# A nanobody against a Pseudomonadota carrier domain

The target, a carrier domain-containing protein from Pseudomonadota: MSSTAQPPIPASGDASEQSPIEKELAVLLVNALNLEVAPEDIVPTDPLYGEGLGLDSIDILEVALEVSRRYGFQLRSDDERNQQIFQSLRTLATHVAEHRVAT

The starting nanobody: QVQLVESGGGLVQAGGSLRLSCAASGITSSIAATGWYRQAPGKERELVAGISLRRGSTYYADSVKGRFTISRDNAKNTVYLQMNSLKPEDTAVYYCAAESKAGLYDYYWGQGTQVTVSS

Co-folded model of the target and the binder:
Amino acid sequence: MSSTAQPPIPASGDASEQSPIEKELAVLLVNALNLEVAPEDIVPTDPLYGEGLGLDSIDILEVALEVSRRYGFQLRSDDERNQQIFQSLRTLATHVAEHRVAT
Amino acid sequence: QVQLVESGGGLVQAGGSLRLSCAASGITSSIAATGWYRQAPGKERELVAGISLRRGSTYYADSVKGRFTISRDNAKNTVYLQMNSLKPEDTAVYYCAAESKAGLYDYYWGQGTQVTVSS
């Protein structure tokens, strides 16, 4: 009998390789903000704001709303917390993984 | 390095309209986003509307959605807040704030303009 065993997950965890949730969030960022970068080209540890992708505080408010809608929890608009959460794709993904509703 | 001058405030009847202007001068290429904040007596300053100058993303507080519109004129380095269907609770000092590209939440502030909505 064949089983439904899943293939091994590729080794990941270096700074340049997107995890599955990071891939989801990269698409969300590009679509929500109409970014000109391809989702797969977003380096997970690169800064989202400042000289990185250049997100500003208004961009962050828009993304926070879309993340809240998609993952079923509320991202607050606390400036200090948002600086930490939105530092990079990886920090955002870590926060989402910790807070999303369990299936 | 950036100076902001608000204009367009005043006294208006409920249901009326005003258009606020925020003219930027100085090193305006360093501005990432511009927002309008308001503060009524005895209340905390709140963000009313904002616009990303690079991306055009906009934000509106729930209390003003559908009534207020933020827009920009790049040739004049000016951001506008069109305020329609004004209510007495919109009475406040309105401040323009410009966010620097140098840091997230690093703002330059205007002097404020009074908006008073009478019933």

The site centred on the target's Asp56 and the helical stretch from Ser57 to Leu65. The binder's CDR2 faced Asp56, Asp59, Glu62 and the loops around Leu35 and Leu53, while CDR3 reached across Ser57 towards Tyr49 and Gln83. Numbering is sequential along each chain, not by an antibody scheme. All structures and shifts in binding were computed, and none was checked by experiment.

## CDR1, CDR2 and the surroundings of target Asp56

The first mutant combined Ser52 to Asp with Tyr59 to Leu and was expected to reduce affinity sharply relative to the baseline, initially the starting design. Ser52 had hydrogen-bonded to target Asp56, and Tyr59 had rested on target Leu61. No reliable pose emerged, but a carboxylate beside Asp56 would plausibly be repelled.

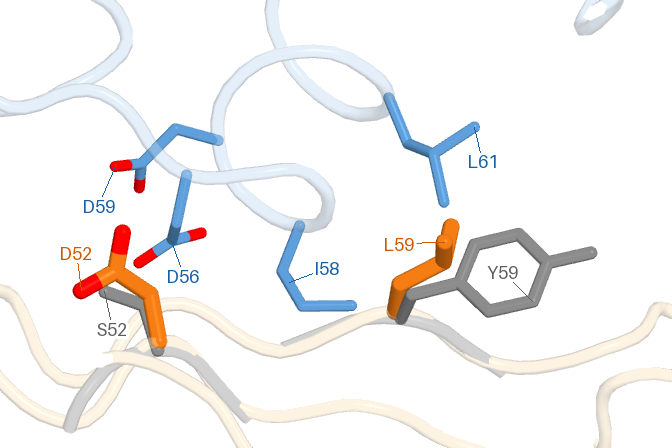
Ser52 to Asp and Tyr59 to Leu, laid onto the earlier pose near target Asp56, Asp59 and Leu61, with old side chains gray, new ones orange and target residues blue. In every panel, a dashed line is a polar contact in that particular model; only those that persist from model to model count as bonds in the text.

Gly50 to Gln was predicted to lower affinity. The glycine had only grazed target Ile58, whereas glutamine packed against it and hydrogen-bonded to target Ser57. However, binder Arg55 lost its bonds to the target backbone and Leu104 left target Asp56, suggesting that the added bulk disturbed the fit.

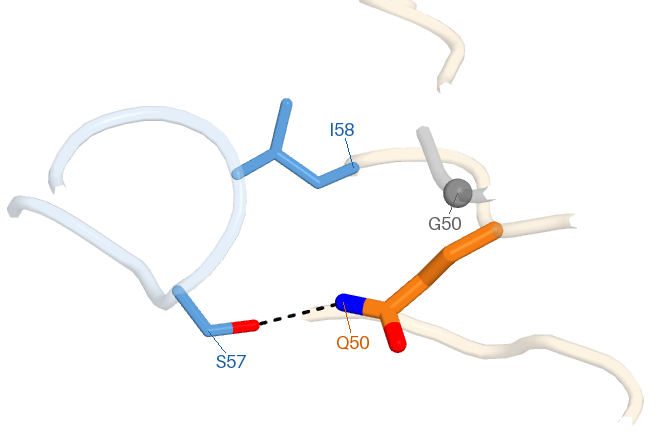
Gly50 to Gln, with target Ser57 and Ile58.

Ala33 to Ile, in CDR1, left expected affinity about the same. Alanine had touched target Asp56, but isoleucine found no stable partner. CDR2 traded hydrogen bonds, with binder Arg55 moving from the backbone of target Leu53 and Gly54 to that of Leu33, so gains and losses may have cancelled.

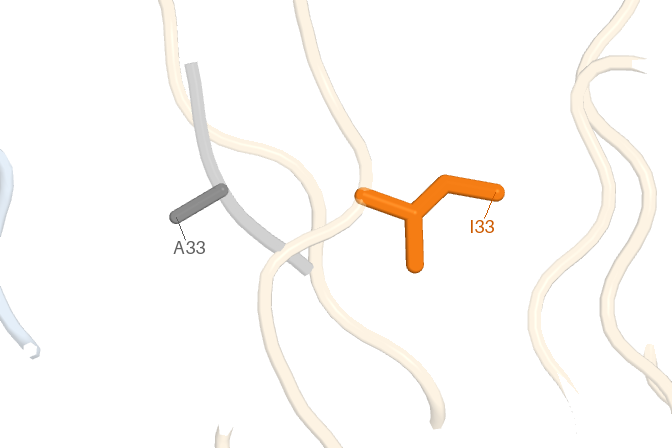
Ala33 to Ile, with the old binder laid onto the new pose and no target residue near enough to draw.

Arg55 to Val together with Leu104 to Tyr was expected to reduce affinity. Besides its backbone bonds, Arg55 had packed on target Leu35 and formed a salt bridge with Asp59. Leu104 had nestled among target Tyr49, Asp56, Ser57, Ile60 and Gln83. The mutant could not be placed with confidence, and either substitution could have been responsible.

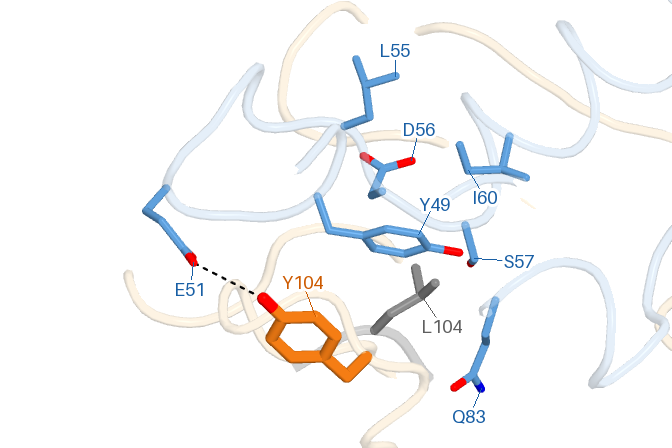
Leu104 to Tyr, with target Tyr49, Asp56, Ile60 and Gln83.

For Ser52 to Trp with Arg55 to Gln, the prediction was a large drop in affinity. Again the pose was uncertain. An indole may not fit where serine met target Asp56, and glutamine could not supply arginine's charge to target Asp59.

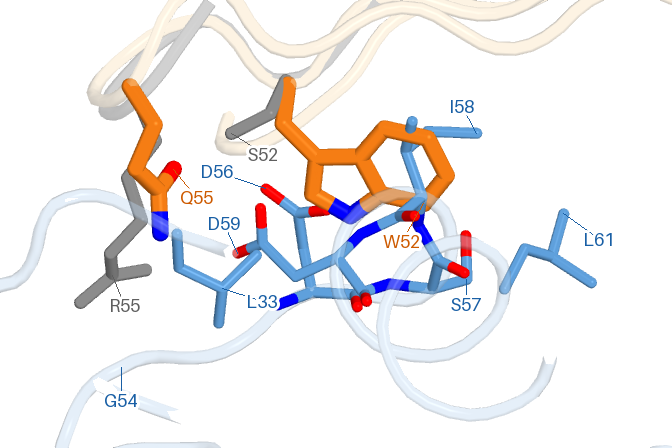
Ser52 to Trp and Arg55 to Gln, laid onto the earlier pose near target Gly54, Asp56 and Asp59.

Pairing Ala32 to Thr with Ser52 to Thr also lowered predicted affinity. Position 32 stayed at the fringe of target Asp56. Thr52 kept a hydroxyl yet lost serine's bond to that aspartate, merely brushing it and target Asp59, which hinted that even an extra methyl was awkward there.

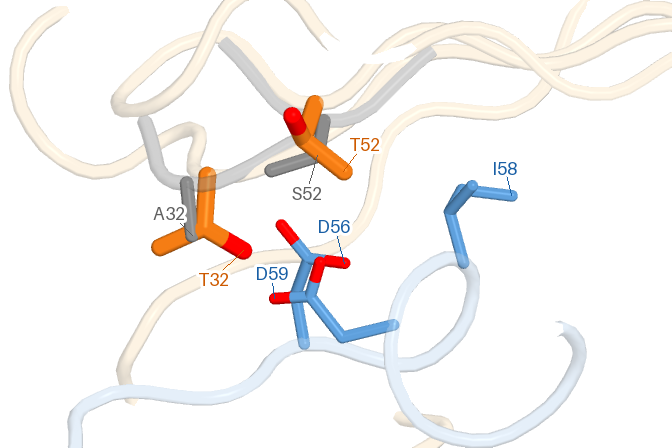
Ala32 to Thr and Ser52 to Thr, with target Asp56, Ile58 and Asp59.

## CDR3 at target Ser57

Glu99 to Gly was expected to reduce affinity greatly, and no dependable pose was found. The glutamate had sat close to the like charge of target Asp56, but it had also hydrogen-bonded to the backbone and side chain of target Ser57. Those bonds probably outweighed the repulsion, although glycine may also have loosened the loop.

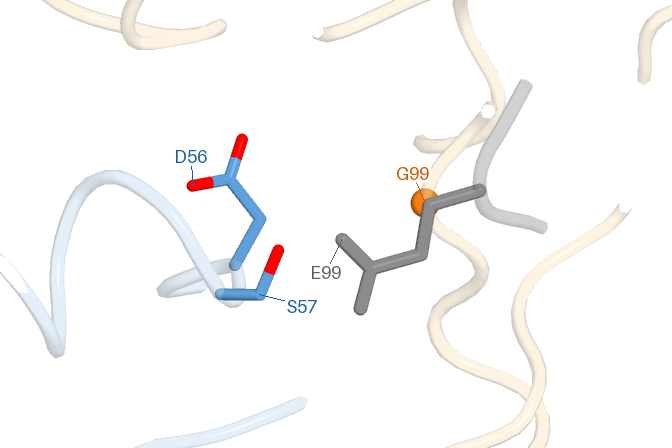
Glu99 to Gly, with target Asp56 and Ser57.

## CDR1 and CDR2 beside target Ile58 and Leu35

The mutant carrying Ala33 to Ser and Ile51 to Leu was expected to enhance affinity, and it became the baseline. Ser33 lay against target Asp56 as alanine had, and Leu51 was as marginal to target Ile58 as isoleucine. These contacts did not explain the gain.

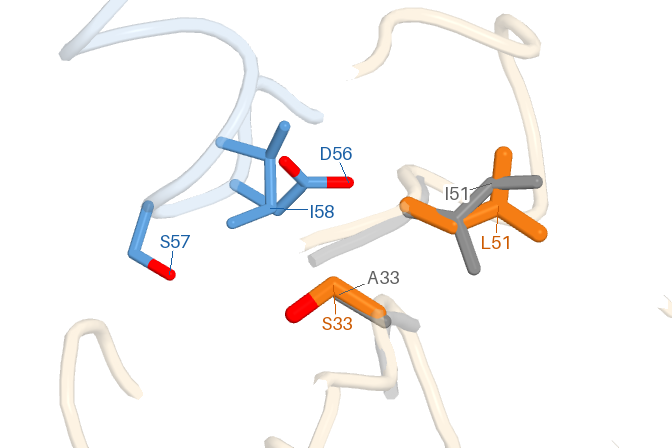
Ala33 to Ser and Ile51 to Leu, with target Asp56, Ser57 and Ile58.

Arg55 to Tyr raised predicted affinity further and was carried forward. In the baseline model, arginine had been left simply packing on target Leu35 and Asp59. Tyrosine kept that packing and hydrogen-bonded to the backbone of target Leu53, while binder Ser57 settled against target Ile58 and Asp59. A rigid ring with a polar tip apparently suited this partly hydrophobic loop surface.

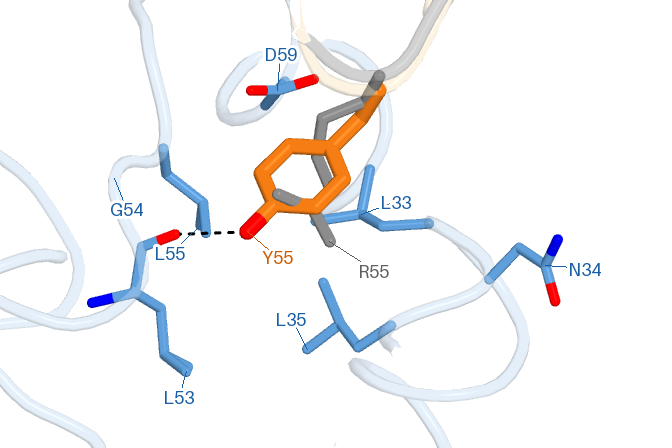
Arg55 to Tyr, with target Leu35, Leu53 and Asp59.

A steep fall in affinity was predicted for Leu51 to Phe with Ser52 to Tyr. Leu51 had scarcely reached target Ile58, but Ser52 had been bonded to target Asp56 and Asp59. As with Trp52, there was no trustworthy pose, consistent with crowding at position 52, though Phe51 may have contributed.

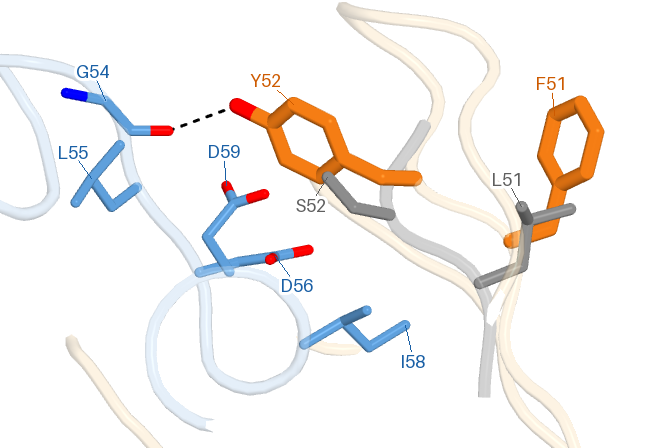
Leu51 to Phe and Ser52 to Tyr, with target Asp56, Ile58 and Asp59.

## CDR3 against target Asn82 and Gln83

Tyr105 to Phe was expected to reduce affinity. Tyrosine had packed on target Ser57, Asp79, Asn82 and Gln83 and hydrogen-bonded to Asn82. Phenylalanine retained only Ser57 and Gln83, and binder Arg54 lost its bond to the backbone of target Leu53. Since only the hydroxyl was removed, it probably held the ring against this polar patch.

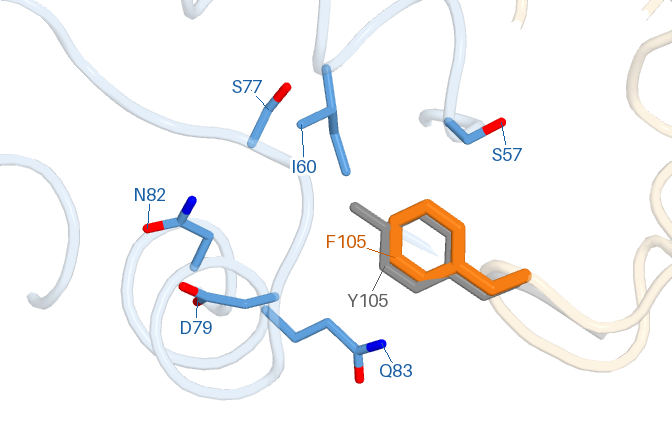
Tyr105 to Phe, with target Ser57, Asp79, Asn82 and Gln83.

Thr58 to Asn with Leu104 to Trp likewise weakened predicted binding. Position 58 remained peripheral. Tryptophan reached target Asn82 and Phe86 but gave up leucine's packing on Asp56 and Ser57 and its backbone bond to Gln83. Binder Tyr105 also lost its packing on Asn82, so the larger ring may have displaced the loop.

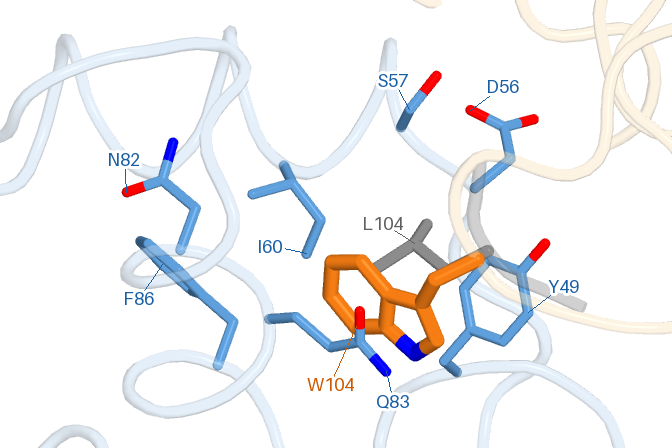
Leu104 to Trp, with target Tyr49, Ile60, Gln83 and Phe86.

## CDR2 along target Asp59 and Glu62

Leu51 back to Ile, combined with Ser57 to Trp, was expected to reduce affinity severely. Position 51 still only skimmed target Ile58. Binder Ser57 had packed on target Ile58 and Asp59 and hydrogen-bonded to the latter, whereas tryptophan packed on and bonded to target Leu33 instead. It was probably too large for the serine's place against the helix.

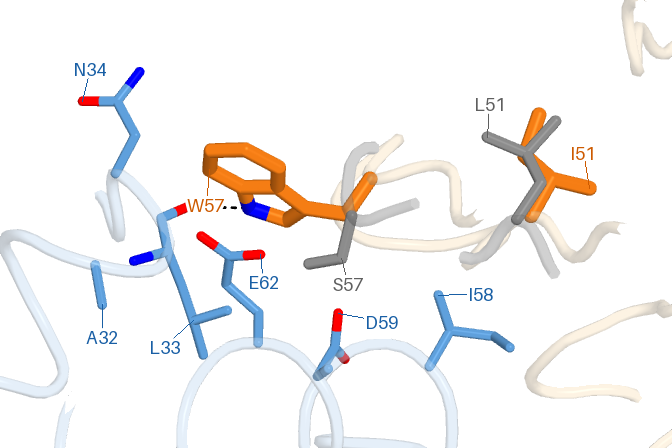
Leu51 to Ile and Ser57 to Trp, with target Leu33, Ile58, Asp59 and Glu62.

Ser52 to Gly with Ser57 to Thr was expected to enhance affinity, and this mutant became the baseline. Glycine surrendered the bonds to target Asp56 and Asp59, but Thr57 kept its own bond to Asp59 and extended its packing to target Glu62. Binder Tyr59 gained target Leu65, while Tyr55 lost its packing on Asp59. CDR2 may have settled better along the helix, though neither substitution was tested alone.

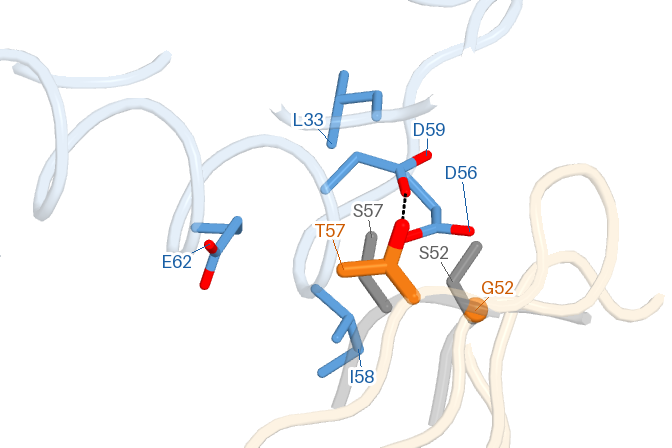
Ser52 to Gly and Ser57 to Thr, with target Asp56, Ile58, Asp59 and Glu62.

## CDR2 and CDR3 on either side of target Asp56

Returning Gly52 to Ser while changing Tyr105 to Leu brought a large predicted loss of affinity. Serine recovered its bonds to target Asp56 and Asp59. Leu105, however, lost target Asp79 and Asn82 and hardly met Ser57 or Gln83, and neighbouring Leu104 let go of Gln83. Together with the Phe105 mutant, this pointed to the missing tyrosine as the likelier cause.

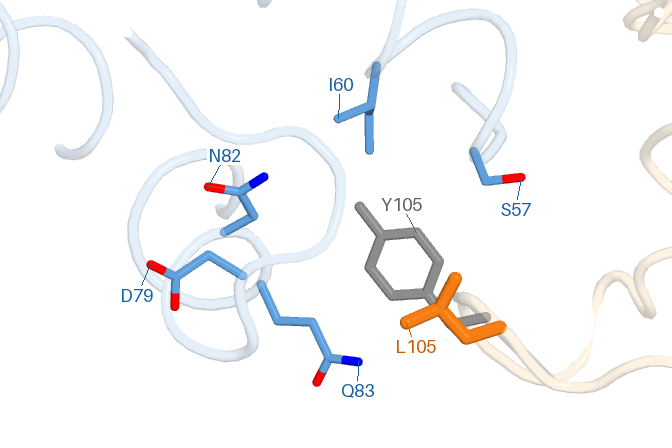
Tyr105 to Leu, with target Ser57, Asp79, Asn82 and Gln83.

Arg54 to Leu with Leu104 to Thr was expected to reduce affinity. Leu54 packed on target Gly54 in place of arginine's bond to the backbone of target Leu53. Thr104 kept only a glancing contact with target Gln83, and binder Tyr105 came away from Asn82. Threonine seemed too short and polar to replace leucine, but the two effects could not be separated.

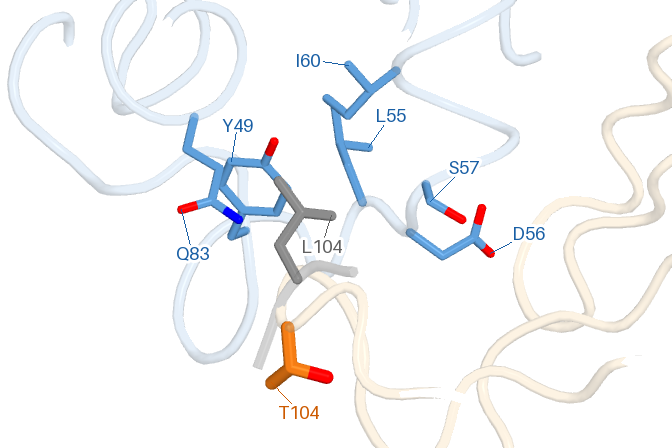
Leu104 to Thr, with target Tyr49, Ile60 and Gln83.

## The resulting complex

The best design carried Ala33 to Ser, Ile51 to Leu, Ser52 to Gly, Arg55 to Tyr and Ser57 to Thr. Its interface was modelled with confidence, and its predicted affinity was far above that of the starting nanobody.

Its sequence: QVQLVESGGGLVQAGGSLRLSCAASGITSSIASTGWYRQAPGKERELVAGLGLRYGTTYYADSVKGRFTISRDNAKNTVYLQMNSLKPEDTAVYYCAAESKAGLYDYYWGQGTQVTVSS

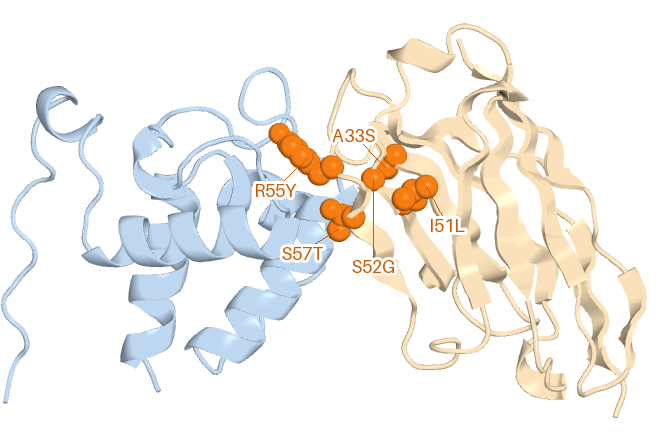
The whole final complex, with the target pale blue, the binder pale orange and side chains that differ from the start as orange spheres.

## What this target wants from a binder

In CDR3, the predictions favored Glu99 bonded to target Ser57, which binder Tyr107 also engaged. They favored a medium-sized aliphatic Leu104 against target Tyr49 and Ile60, and Tyr105 with its hydroxyl available to target Asn82.

In CDR2, they favored Tyr55 on target Leu35, bonding alongside Arg54 to the backbone of target Leu53. Position 57 suited a small hydroxyl side chain for target Asp59, and position 52 a very small residue, with Thr57 and Gly52 the best pairing tried. Binder Tyr59 covered target Leu61 and Leu65.

The predictions argued against removing the side chain of Glu99 or the hydroxyl of Tyr105, and against glutamine at 50. With less certainty, because these came in paired substitutions, they disfavored bulk at 52 or 57, negative charge at 52, and aromatic or short polar residues at 104.